# Nanobody designs against a pentapeptide repeat protein

The target was a pentapeptide repeat protein from Microseira wollei.

Target sequence: MLNNADLRNAQLDGVKLVIADLSNADLTHASWRKAKLMGAILRDSNLSGADLSYADLSDADLRNAKLVGAKLVGANLSAADLSGADLSGANLEGAELSDAKL

Starting nanobody, numbered sequentially along the chain: QVQLVETGGGLVQPGGSLKLSCAASGSISNIRIRGWYRQAPGKQRELVATMFKSGRIYSEDSVKGRFTISRDNAKNTVYLQMNSLKPEDTAVYYCNARVLGVLIYDYWGQGTQVTVSS

Predicted complex (target, then binder):
């Protein structure tokens, strides 16, 4: 269980956290390159400045997440719920957004 | 209150098959059975297979091609078909559900024992 976790600046490239509960976690500036986060719960989390490039976030719950300035280059966000998320300044180049809720 | 009931475990020979069932009881209409976990003696509980909201399926590499998760919407029941069972599949198998509301809670069943003879 990683809800409410403080993982600021964590090095989490390639980790597998499929369907993990990361709700309300502080993940600012964490590195998640190529992480497997399919179906993860990131509701109300802070991912500002995080590097999620090429991560698999398909089916993830990102409602009300802060993604300010996040790197999402090539990320898979298909079917993700981004309702209420703050994507100000985020880099979504090459991201897959099929069926995502914005 | 949600109660999850796993059934279908048992003792089988290597190469055998079992089908596990998970049903949720209760009045909460937003219950979502997410999938199956297992815990072998001396090990941490691990994800085995899950079905996402989109209908997409994920299975761990150790069971891929042998275990298949499925859902019967009419019965509000989730299954795990386990084929080509090996002794390393011996574990207590649990289903998991999440209540989606202001608070997010995970619910677990009591588990069903699967034993594959060595």

All structures and binding changes here were computed from models of each complex, not measured.

## CDR2 and the base of CDR3

The first design was Arg56Gln/Arg98Leu. In the binder's CDR2, Arg56 had hydrogen-bonded to target Ser58 and formed a salt bridge with target Asp59, while Arg98 in CDR3 grazed target Ile19 and Ile41. In simulations, the variant bound far less favorably than the starting nanobody. It could not be docked reliably. Removing two positive charges near an acidic patch may have hurt, but neither substitution was isolated.

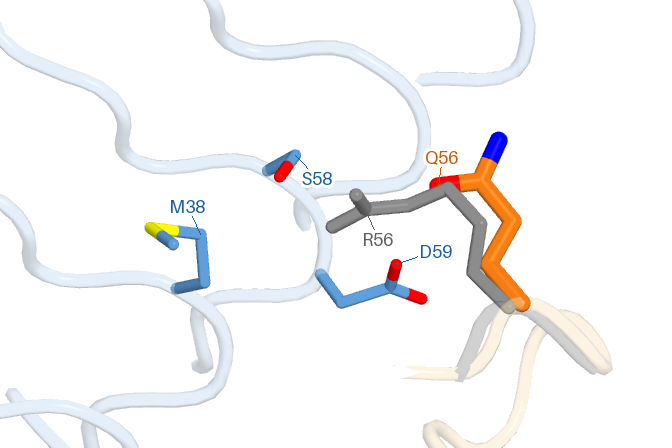
Arg56Gln beside target Met38, Ser58 and Asp59, with the old side chain gray, the new one orange and target residues blue. In every panel, a dashed line is a polar contact in that particular model; the text goes by what most predictions agree on, which may be fewer bonds.

Tyr58Ser replaced a CDR2 ring that rested on target Val18 and Met38. Its predicted affinity trailed that of the starting nanobody. No dependable pose emerged, and serine was probably too small to cover that nonpolar surface.

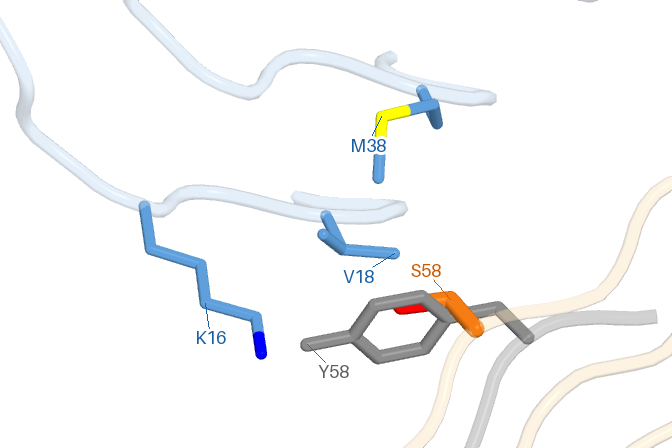
Tyr58Ser with target Lys16, Val18 and Met38.

## The CDR3 and CDR1 loops

Gly101Leu/Ile104Thr altered two CDR3 residues that met target Arg43, Gly101 through a backbone hydrogen bond and Ile104 through packing. Modelled affinity stood above that of the starting nanobody, and this became the working design. Neither new residue held a steady target contact, so the contacts did not explain the gain.

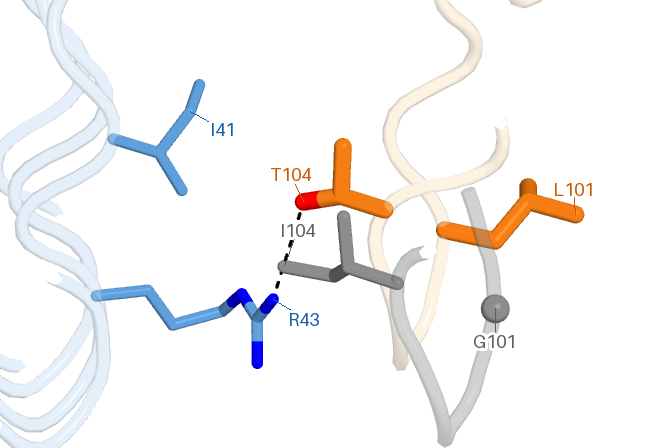
Gly101Leu/Ile104Thr near target Ile41 and Arg43.

Arg32Asn changed a CDR1 residue with no lasting target contact. It was predicted to be neutral for binding and was not kept. Asparagine made no steady contact either, suggesting that the position contributed little at this stage.

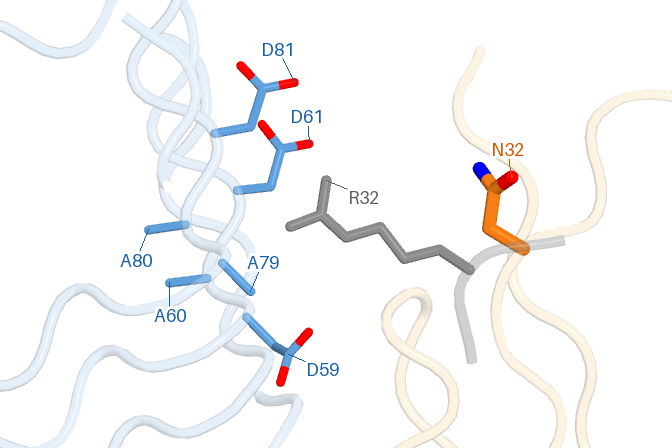
Arg32Asn near target Asp59, Asp61 and Asp81.

Arg98Lys/Leu103Arg came next in CDR3, where Arg98 now packed against target Ile41 and Leu103 brushed target Arg43. The modelled interface was plausibly more stable, and both substitutions entered the working design. Lys98 only skimmed target Ile19 and Ile41, and Arg103 stayed at the edge of Arg43. However, binder Arg56 gained packing on target Ser58, and binder Thr104 on Ile41, so the benefit may have been indirect.

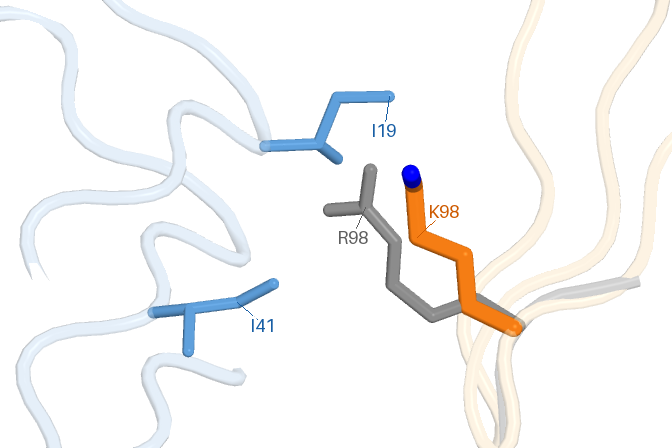
Arg98Lys with target Ile19 and Ile41.

Lys98Phe put an aromatic ring in place of the lysine skimming target Ile19 and Ile41. Predicted binding fell below that of the working design. Phe98 packed on Ile41, but the binder shifted. Its Arg34, Leu47 and Thr50 gained contacts around target Val18 and Ile19, while its Ile33, Arg56 and Leu100 lost packing. The rigid ring apparently fitted only at its neighbors' expense.

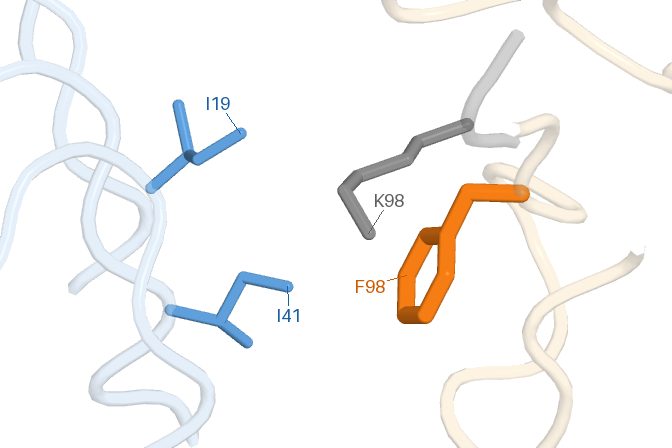
Lys98Phe with target Ile19 and Ile41.

Ile33Pro/Leu100Arg replaced CDR1's Ile33, which lay against target Ile19, and CDR3's Leu100, which lay against target Ile41 and Asp61. The simulated variant bound far less favorably than the working design. Pro33 had no steady contact, and Arg100 retained only Ile41. Binder Arg56 lost its packing on target Ser58, and binder Leu101 lost a backbone hydrogen bond to target Arg63. Proline may have distorted CDR1, or arginine may have been repelled by Arg63.

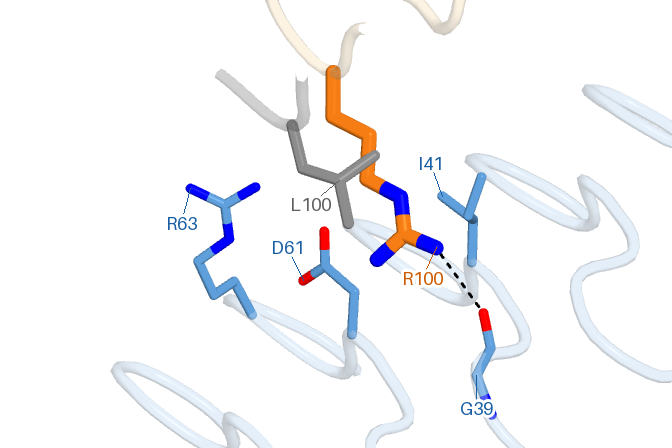
Leu100Arg with target Gly39, Ile41, Asp61 and Arg63.

## Around target Ile19 and Asp59

Phe52Trp enlarged the CDR2 ring that covered target Ile19, Met38, Gly39 and Asp59. The computed affinity trailed that of the working design by a wide margin. Tryptophan kept all those partners and added target Val18, so lost contacts were not the explanation. The larger ring may have fitted the shallow surface over Gly39 poorly.

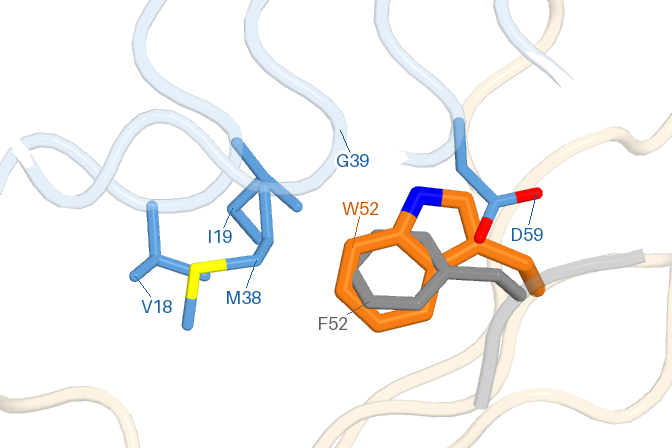
Phe52Trp with target Val18, Ile19, Met38, Gly39 and Asp59.

Arg56Leu removed the arginine that packed on target Ser58 and paired with target Asp59. Predicted affinity stood below that of the working design. Leucine made only glancing contact with either residue, and probably suffered from offering the carboxylate no polar partner.

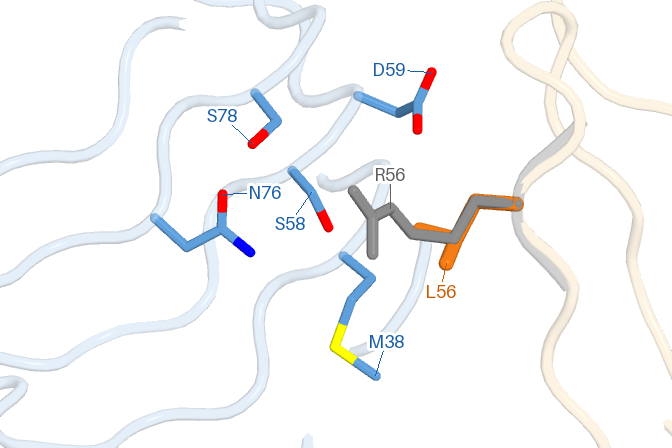
Arg56Leu with target Met38, Ser58 and Asp59.

Phe52Ile/Ser54Asn changed both the central CDR2 ring and the nearby serine that hydrogen-bonded to target Asp59. The pair was predicted to be strongly unfavorable for binding. No trustworthy pose was found. Branched isoleucine may have lacked the flat face needed, or the longer asparagine may have misplaced the hydrogen bond.

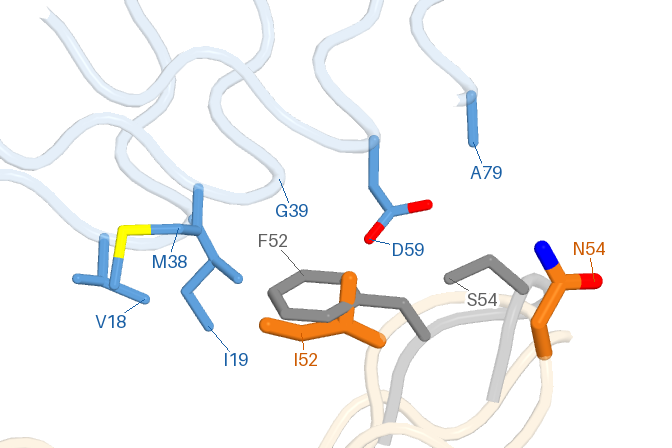
Phe52Ile/Ser54Asn with target Ile19, Met38, Gly39 and Asp59.

Ile33Thr placed a smaller, polar side chain where CDR1 packed on target Ile19. The interface was plausibly far less stable in the model. Thr33 hardly reached Ile19, and binder Leu100 gained packing on target Arg63 while binder Leu101 lost its hydrogen bond there. Since the design with Pro33 showed similar losses, Ile33 probably both covered Ile19 and helped position CDR3.

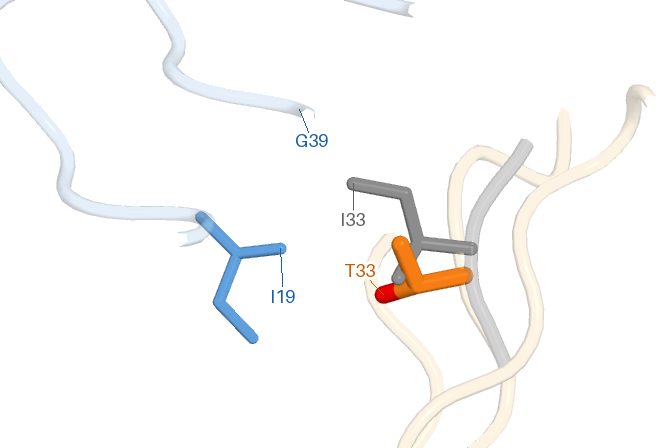
Ile33Thr with target Ile19 and Gly39.

Arg56His returned to the arginine contacting target Ser58 and Asp59. Predicted binding surpassed that of the working design, which it replaced. His56 both hydrogen-bonded to Asp59 and packed against it. Binder Arg32 gained a salt bridge with target Asp81, while binder Asp61 lost one with target Lys16. A compact polar ring seemed to suit this site better than a long, charged chain.

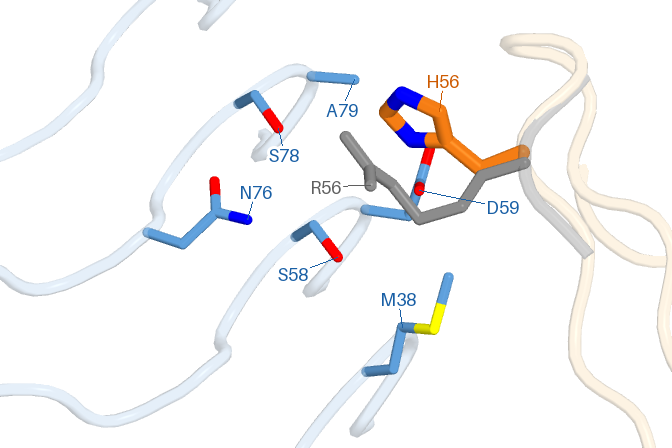
Arg56His with target Ser58, Asp59 and Ser78.

## The flanks and center of the interface

Thr50Asp/Thr104Phe altered CDR2's Thr50, which grazed target Ile19, and CDR3's Thr104, which by now packed on target Ile41 and hydrogen-bonded to target Arg43. In simulations, the variant bound much less favorably than the working design. Its placement on the target was unresolved. A charge beside nonpolar Ile19, or a bulky ring replacing the hydrogen-bonding threonine, could have been responsible.

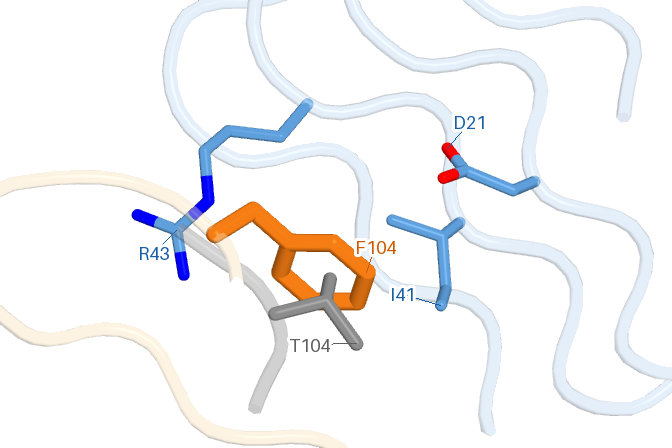
Thr104Phe with target Asp21, Ile41 and Arg43.

His56Ser/Val102Ile changed the histidine on target Asp59 and a CDR3 valine whose backbone hydrogen-bonded to target Arg43. The expected affinity trailed that of the working design. Ile102 preserved the backbone bond and binder Asp61 regained target Lys16, but Ser56 scarcely reached Asp59. The shorter side chain at 56 was the likelier cause, though it was not tested alone.

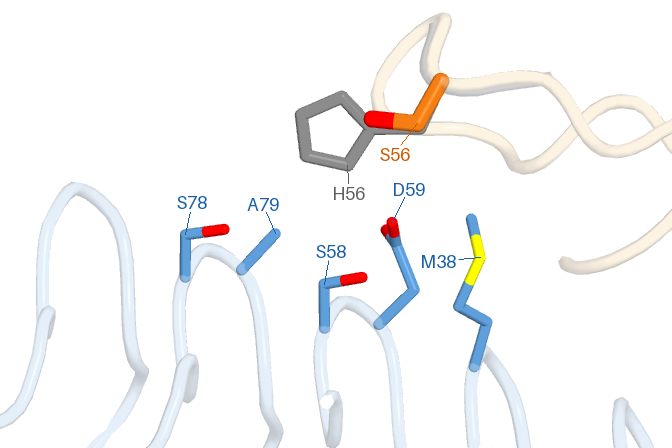
His56Ser with target Ser58, Asp59 and Ser78.

Tyr58Phe/Lys98Ala trimmed Tyr58, then hydrogen-bonded to target Lys16 and packed on target Val18, along with the lysine skimming target Ile19 and Ile41. Modelled affinity stood far below that of the working design. Phe58 packed on Val18 and Met38 without the hydrogen bond, and Ala98 had no steady contact. The pose moved: binder Tyr37 and Leu47 gained packing, but binder Arg32, Ile33 and His56 lost contacts. Either the hydroxyl or the lysine may have helped hold the orientation.

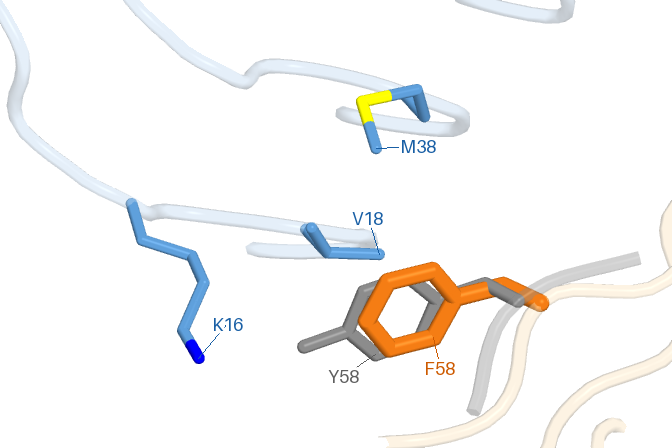
Tyr58Phe with target Lys16, Val18 and Met38.

Ile57Tyr enlarged a CDR2 residue that only brushed target Met38. It was computed to be neutral for binding and was not adopted. Tyrosine remained just as peripheral, probably pointing away from the target. Binder Asp61 regained its salt bridge with target Lys16, while binder Arg32 lost its own with target Asp81.

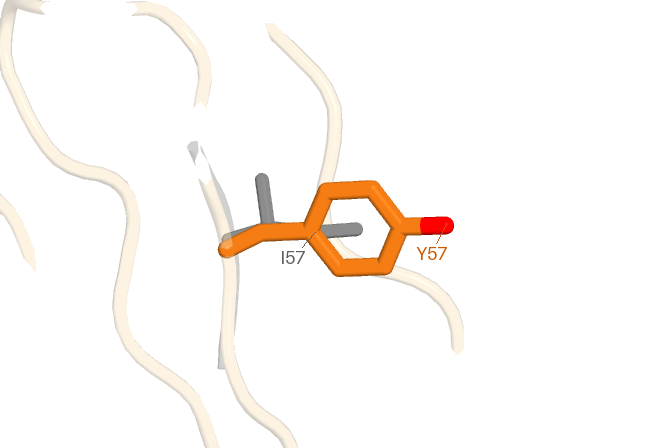
Ile57Tyr, with no target residue close enough to be drawn.

Phe52Lys/Tyr58Met replaced two CDR2 rings, one spanning target Ile19, Met38, Gly39 and Asp59, the other meeting target Lys16 and Val18. The modelled interface was plausibly much less stable. No credible pose remained. Flexible chains, one of them charged, were probably poor substitutes for rings on this largely nonpolar patch.

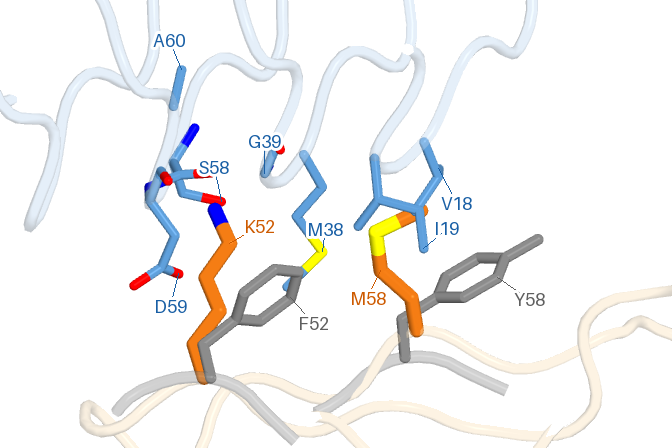
Phe52Lys/Tyr58Met laid onto the earlier design's pose, with target Val18, Ile19, Met38, Gly39 and Asp59.

## The assembled interface

The best design overall carried Arg56His/Arg98Lys/Gly101Leu/Leu103Arg/Ile104Thr. It was predicted to bind far better than the starting nanobody, with a confidently modelled interface.

Final sequence: QVQLVETGGGLVQPGGSLKLSCAASGSISNIRIRGWYRQAPGKQRELVATMFKSGHIYSEDSVKGRFTISRDNAKNTVYLQMNSLKPEDTAVYYCNAKVLLVRTYDYWGQGTQVTVSS

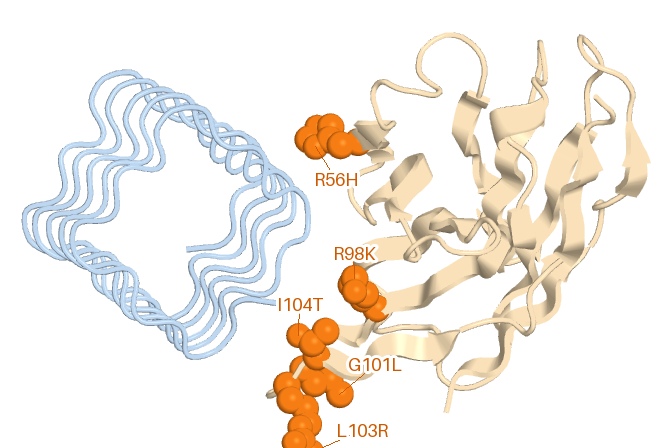
The whole final complex, with the target pale blue, the binder pale orange and side chains that differ from the start as orange spheres.

## What the predictions favored

The predictions favored close nonpolar coverage of target Val18, Ile19, Met38 and Gly39. Binder Phe52 and Ile33 supplied it, supported by Leu47 and by Tyr58, which also reached target Lys16 alongside binder Glu60. At target Asp59, they favored hydrogen-bonding partners: binder Ser54 and, at 56, histidine over arginine, with leucine behind both.

In CDR3, the preferred arrangement placed Leu100 and Thr104 on target Ile41, with Thr104 and the backbones of Leu101 and Val102 hydrogen-bonding to target Arg43 and Arg63. Lysine was the best-supported choice at 98, though it arrived together with Arg103. Binder positions 32 and 57 each tolerated the one substitution tried.

The clearest things to avoid were tryptophan at 52, threonine at 33, serine at 58, leucine at 56 and phenylalanine at 98. Paired substitutions also argued, less directly, against new charges at 50, 52 or 100. Extra contacts alone did not ensure better predicted binding, especially when the pose shifted.